Biochemist: The target is a reverse transcriptase zinc-binding domain-containing protein from Brassica.

Target sequence: MPRYSASRTWEELRNRAPLVSWSSSVWFKMATPRHAFLMWIAHNDRMPTRVRLSSWGLGTSTSCCFCDSALETKDHLLLGCEISEQIWKLVLRRLGYTHSAFMTWTSFIEWISLKDSTTPLILKRLVAHATIYNIWAERNKRLHQGISSTPQTIYKLIDRNIRDTILGKKNIKKSFKTLMLSWLRNV

Starting minibinder sequence: NDNKEFRKRARKILEKLDPSSENAEDILYSILLEIIKREEAMSPKIKEAFFKMVDGVFLPLDPSLSPKEAKKAKAARMVRLIREFFDKVDKLE

Predicted structure:
Amino acid sequence: MPRYSASRTWEELRNRAPLVSWSSSVWFKMATPRHAFLMWIAHNDRMPTRVRLSSWGLGTSTSCCFCDSALETKDHLLLGCEISEQIWKLVLRRLGYTHSAFMTWTSFIEWISLKDSTTPLILKRLVAHATIYNIWAERNKRLHQGISSTPQTIYKLIDRNIRDTILGKKNIKKSFKTLMLSWLRNV
Amino acid sequence: NDNKEFRKRARKILEKLDPSSENAEDILYSILLEIIKREEAMSPKIKEAFFKMVDGVFLPLDPSLSPKEAKKAKAARMVRLIREFFDKVDKLE
């Protein structure tokens, strides 16, 4: 009878492609710590959206802070809402893509996991991280302060985040010129 | 073990951390990321405590706080929550 091994079973689980794929999209050397943390929280469905806060007995409304016409779920807030789609359209167009936005969280994760000929993978991940963070920051600003910014203003914050990150890493990453040229190509 | 040594070093960092310093946020999120990298190996009880800590990090702050006050309050909360998590892990191990 062949001997069954617990360590061999563990190794098979560790080698599953979907787990490895999304892990690299969250943890990479140029990642800003607070952006990476938020990406992990979003992927694990732990964002304190109004739907989730309601499940804790906190808050009175579950409507999206941006549009007030759909439930504030992670997928709606970060990807599907009209405000978020406008921001994604600006950043994706800046990167050289023709599609407007993501339909699902799964398709978004697949996009940042795969190399393509349009944009360096590191830049895709930096932009994805900064975009998710700044959408969440705008949601918090609207919810707690009653102040809103336009998608164009939020896009400018994302641009600043990307420029600062690339410039801050120039002594560590020899390819920073390639990343900056790619980001500046469609300005 | 390696996890126990990580917690010991992280506790020393937290002990010296000034919540109002410009780099406090980066340090705290870096500690959280190191904890997350170890998440797959956590027992179910430790994982439950970890997600409870994460949920606590995101609770709303007092909206009357200035941006500087809110940043300091968030950092102080994160120090407390991470230390409480480490204490719970130490008891369970």

Structural biologist: Every structure and outcome here is computed rather than measured at the bench.

Biochemist: What does the binder mutant E25G/F51R do?

Structural biologist: The modelled interaction gets weaker. Phe51, on binder helix 3, lies against target Trp40 and Arg46, and arginine instead puts a positive charge beside Arg46. Repulsion is plausible, but the binder also shifts, and Gly25 on helix 2 loses a faint contact with target Arg34.

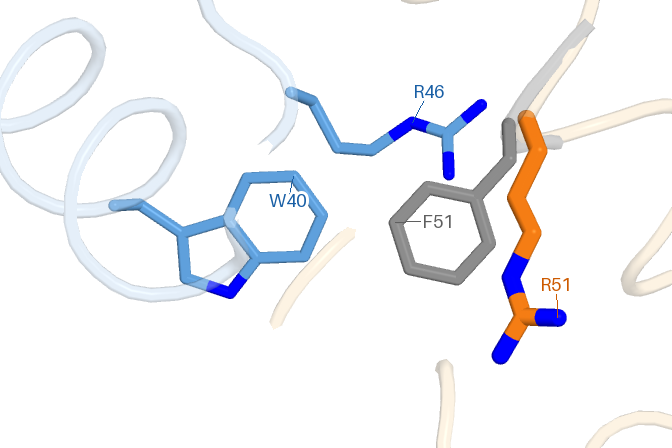
F51R with target Trp40 and Arg46, showing the old side chain in gray, the new in orange and target residues in blue. In every panel, a dashed line is a polar contact in that particular model; the text counts only contacts that most of the models share.

Biochemist: What about L32F/I36A, on helix 2?

Structural biologist: The predicted strength hardly changes, so the starting design stays. Phe32 meets target Phe37 as leucine does. Ile36 reaches target Trp27, Phe37 and Trp40, while the smaller alanine keeps only Trp40. The replacements may be harmless or may offset each other.

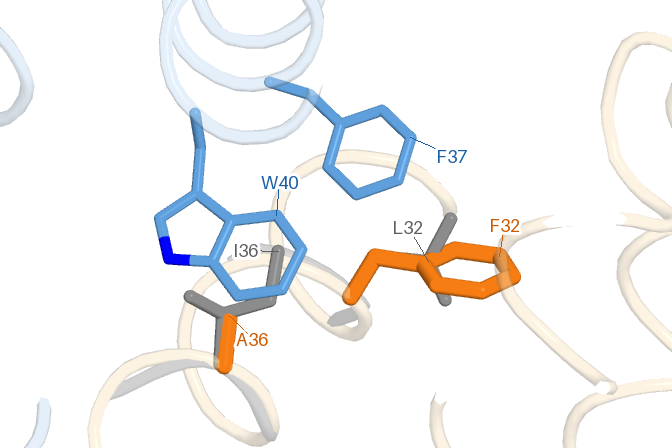
L32F/I36A with target Phe37 and Trp40, the old binder overlaid on the new pose.

Biochemist: And K16S/F51G?

Structural biologist: The modelled interaction holds about level, and neither replacement is kept. Position 16, on helix 1, has no lasting target contact either way. Gly51 trades the ring's packing for a backbone hydrogen bond to target Arg46, suggesting the ring is dispensable.

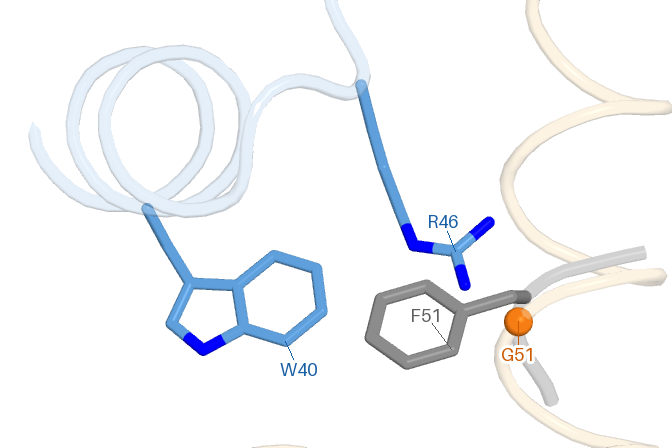
F51G with target Trp40 and Arg46.

Biochemist: How does D55I/L59A fare?

Structural biologist: It weakens the modelled interaction. Asp55 on helix 3 forms salt bridges with target Arg46 and Arg52, whereas isoleucine retains only the packing against target Trp56. The lost charge probably matters, though Ala59 in the following loop also gives up light contacts with target Trp56 and Leu58.

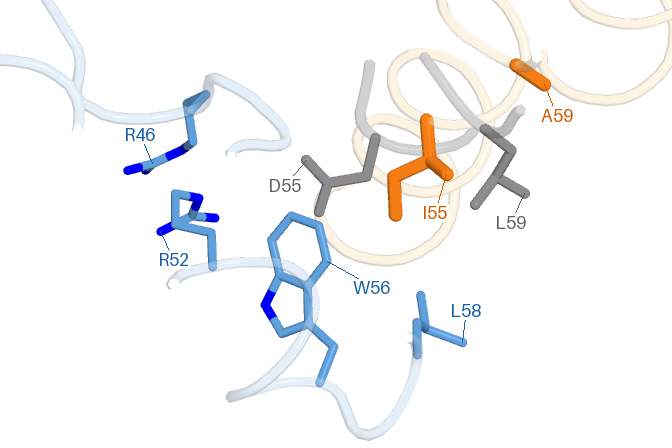
D55I/L59A with target Arg46, Arg52, Trp56 and Leu58.

Biochemist: What happens with Y29M/F50W?

Structural biologist: The interaction is predicted to get weaker. Originally, Tyr29 on helix 2 covers target Pro33, Arg34 and Phe37, and Phe50 on helix 3 meets target Trp40. The mutant cannot be placed reliably, so its contacts offer no explanation.

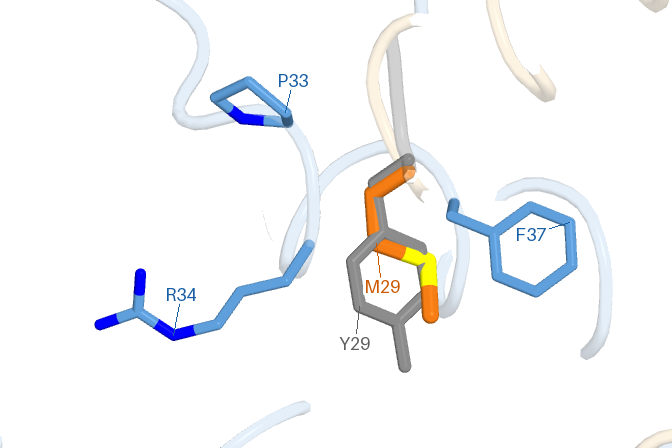
Y29M with target Pro33, Arg34 and Phe37.

Biochemist: And with Y29W/L33M?

Structural biologist: Again the modelled interaction weakens. Binder Leu33 sits a turn from Tyr29, against target Pro33, Ala36 and Phe37. A bigger ring and a longer chain might fit that patch poorly, but the mutant's placement is too uncertain to tell.

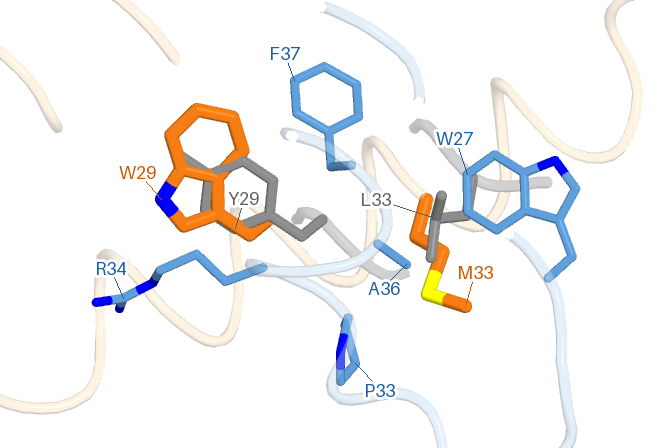
Y29W/L33M with target Trp27, Pro33, Arg34, Ala36 and Phe37.

Biochemist: What does S30M/L33G do?

Structural biologist: The modelled interaction gets stronger, making this the best design so far. On helix 2, Ser30 only grazes target Pro33, while methionine settles against its nonpolar ring. Gly33 gives up leucine's packing and just brushes target Trp27. Better coverage of the proline, less crowding, or both could account for the gain.

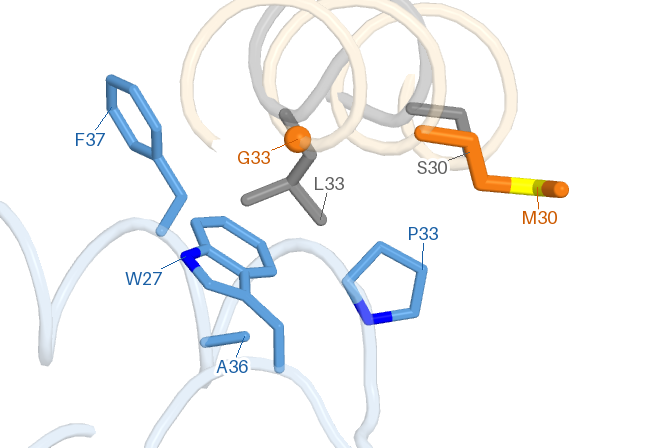
S30M/L33G with target Trp27, Pro33, Ala36 and Phe37.

Biochemist: From that design, what about Y29M/M30I?

Structural biologist: That gives a weaker modelled interaction. Met29 still reaches target Pro33, Arg34 and Phe37, and Ile30 still meets Pro33, but the binder moves. With the same partners, the contacts alone don't explain the loss.

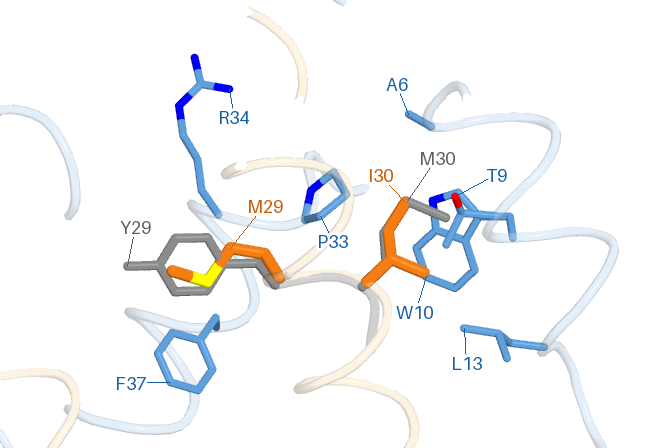
Y29M/M30I with target residues including Pro33, Arg34 and Phe37, the old binder overlaid on the new pose.

Biochemist: And K37F/V57M?

Structural biologist: The computed interaction weakens. Lys37 on helix 2 lies along target Trp27, but phenylalanine meets target Trp10, Arg14 and Leu19 as the binder repositions. Position 57 on helix 3 still only skims target Phe37, and binder Phe58 loses that ring. The new hydrophobic group may draw the binder toward a less suitable patch.

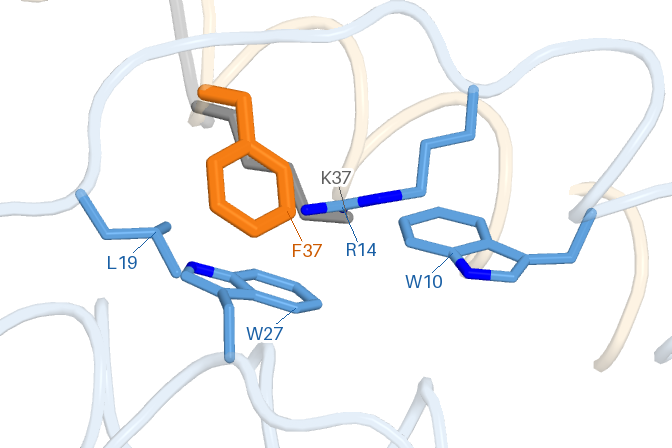
K37F with target Trp10, Arg14, Leu19 and Trp27, the old binder overlaid on the new pose.

Biochemist: How about N23D/F51D?

Structural biologist: The modelled interaction strengthens, and both replacements join the best design so far. Asp51 exchanges aromatic packing for a salt bridge with target Arg46. That charge pairing is the likelier cause, since position 23 on helix 2 has no stable target contact before or after, though neither replacement appears alone.

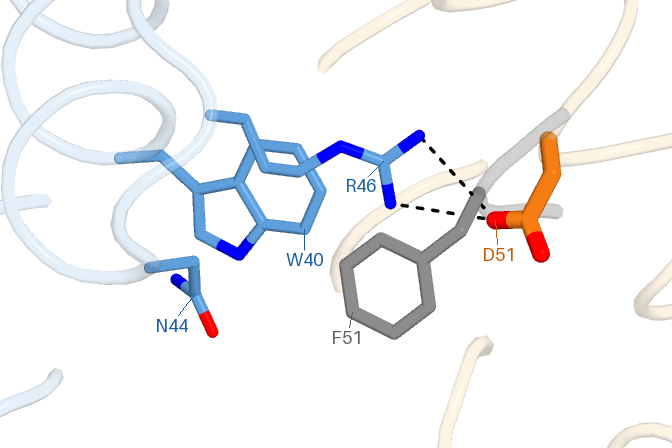
F51D with target Trp40, Asn44 and Arg46.

Biochemist: What comes of L32W/D51Q?

Structural biologist: A much weaker modelled interaction. Neutral Gln51 loses the salt bridge and scarcely reaches target Arg46. Trp32 stays on target Phe37, but the binder shifts, so added bulk may share the blame with lost charge.

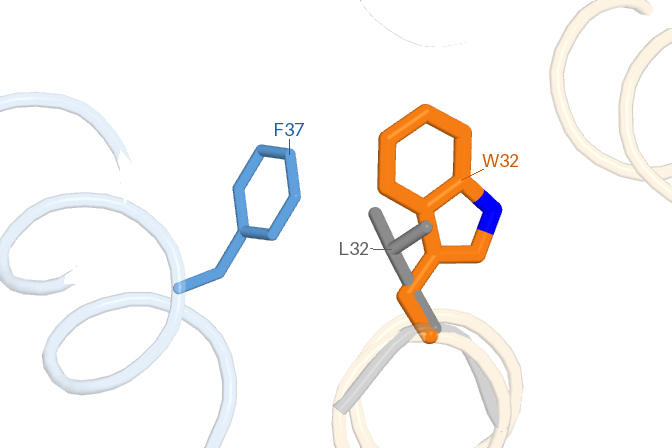
L32W with target Phe37, the old binder overlaid on the new pose.

Biochemist: And F50W/V57A?

Structural biologist: The predicted interaction weakens sharply. Trp50 still meets target Trp40, but Ala57 loses the contact with target Phe37 that valine makes in the best design so far. The binder moves, and its Lys37 leaves target Trp27. Enlarging one side chain while shrinking another may upset how helix 3 sits.

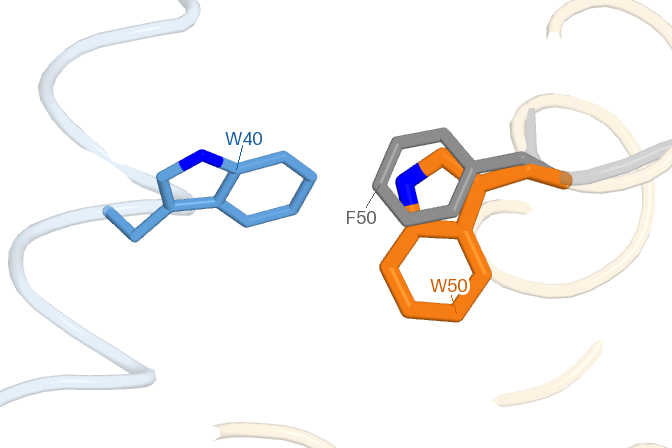
F50W with target Trp40, the old binder overlaid on the new pose.

Biochemist: What does G33A/D55M do?

Structural biologist: The modelled interaction gets weaker. In a shifted pose, Ala33 rests on target Trp27 and Met55 on target Trp56, but Asp55's salt bridge to target Arg46 is gone. Binder Glu39 picks up that arginine, apparently without making up the difference.

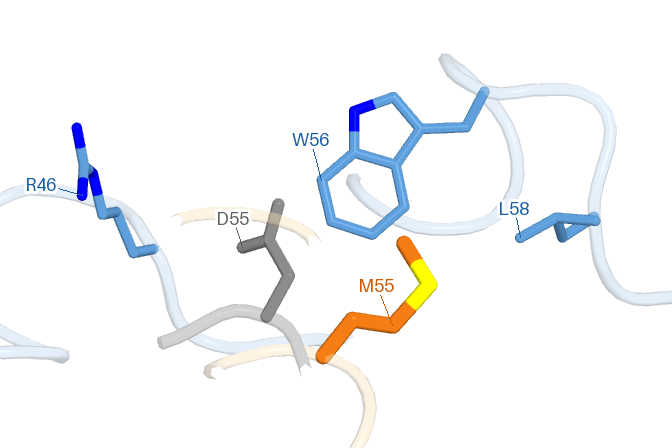
D55M with target Arg46, Trp56 and Leu58.

Biochemist: How does D51R/D55E fare?

Structural biologist: Its modelled interaction is far weaker. Both aspartates pair with target Arg46, and neither successor holds any target contact. The binder shifts, also breaking the bridge from its Asp26 to target Arg34. Arg51 is plausibly repelled, so this says little about Glu55 alone.

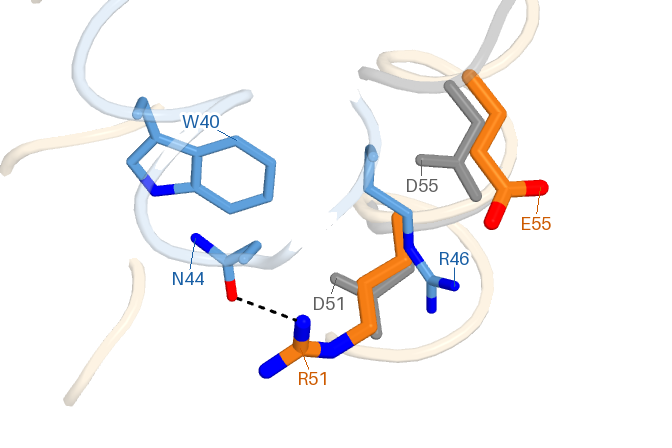
D51R/D55E with target Trp40, Asn44 and Arg46, the old binder overlaid on the new pose.

Biochemist: And Y29I/L32I?

Structural biologist: The computed interaction weakens greatly. Ile29 keeps target Pro33, Arg34 and Phe37, and Ile32 keeps Phe37, although the pose changes. Branched isoleucine may match this surface less well than a flat ring, but the contacts don't establish that.

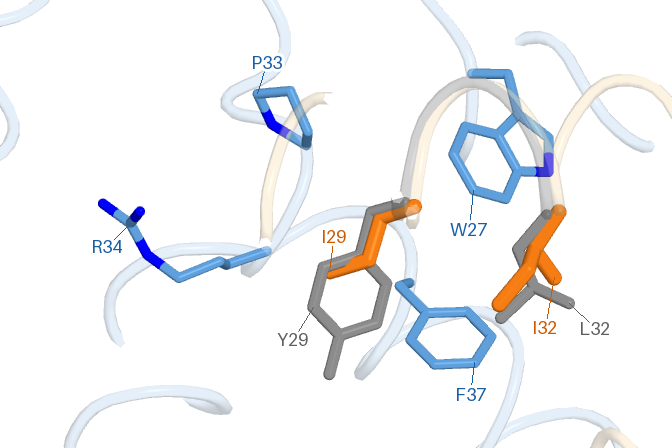
Y29I/L32I with target Trp27, Pro33, Arg34 and Phe37, the old binder overlaid on the new pose.

Biochemist: What about Y29L/M30K?

Structural biologist: Here too the modelled interaction gets much weaker. Leu29 retains tyrosine's partners and Lys30 still lies on target Pro33, so the reason is unclear. Losing the ring or adding positive charge near target Arg34 could each contribute.

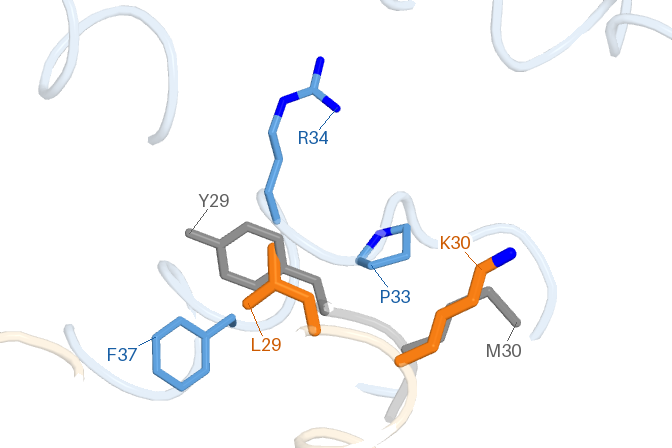
Y29L/M30K with target Pro33, Arg34 and Phe37.

Biochemist: And E39R/D51E?

Structural biologist: The modelled interaction gets stronger, and both replacements are kept. Arg39 on helix 2 lies against target Trp40, which glutamate only grazes. The longer Glu51 preserves the salt bridge to target Arg46 and adds packing against it. As the binder shifts, its Val54 gains target Phe37, its Asp55 bridges to target Arg52, and its Leu59 meets target Trp56. Either replacement could drive this.

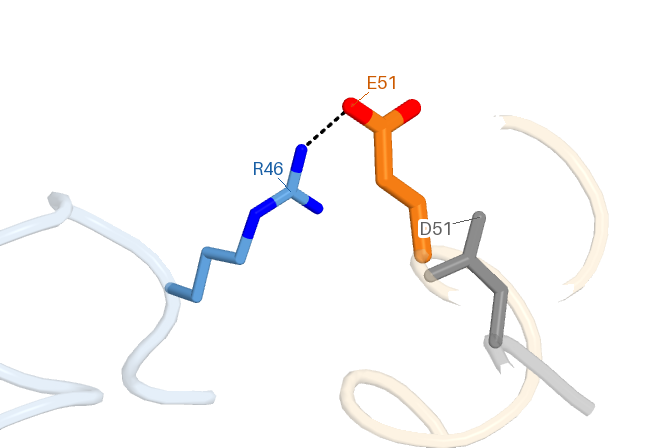
D51E with target Arg46.

Biochemist: Which design is best overall?

Structural biologist: That one, carrying N23D/S30M/L33G/E39R/F51E relative to the start. Its modelled interaction is far stronger than the original's, and its interface is predicted with confidence.

Final sequence: NDNKEFRKRARKILEKLDPSSEDAEDILYMILGEIIKRREAMSPKIKEAFEKMVDGVFLPLDPSLSPKEAKKAKAARMVRLIREFFDKVDKLE

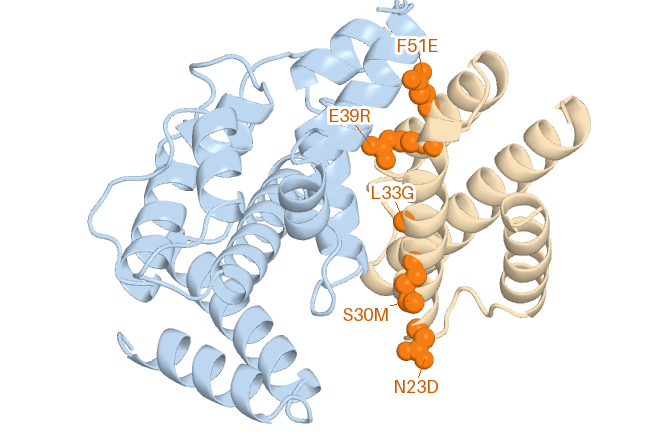
The final complex, with the target pale blue, the binder pale orange and side chains that differ from the start as orange spheres.

Biochemist: So what does this target want from a binder?

Structural biologist: The predictions favor a hydrophobic face with acidic residues at its edges. Binder Leu32, Ile36, Phe50, Val54, Val57 and Phe58 cover the patch around target Phe37 and Trp40. Binder Tyr29 and Met30 cover target Pro33, with glycine favored at binder position 33 alongside that methionine. The long chains of binder Lys37 and Arg39 lie on target Trp27 and Trp40, respectively.

For the target's arginines, the predictions favor glutamate or aspartate at binder position 51 facing Arg46, and aspartate at 55 facing Arg46 and Arg52, while binder Asp26 pairs with Arg34.

They disfavor arginine at 51, neutralizing either acid at 51 or 55, tryptophan at 32 or 50, and phenylalanine at 37. Every mutant lacking Tyr29 also has a weaker modelled interaction, even when its contacts survive. Because the replacements come in pairs, each single-position preference remains an inference.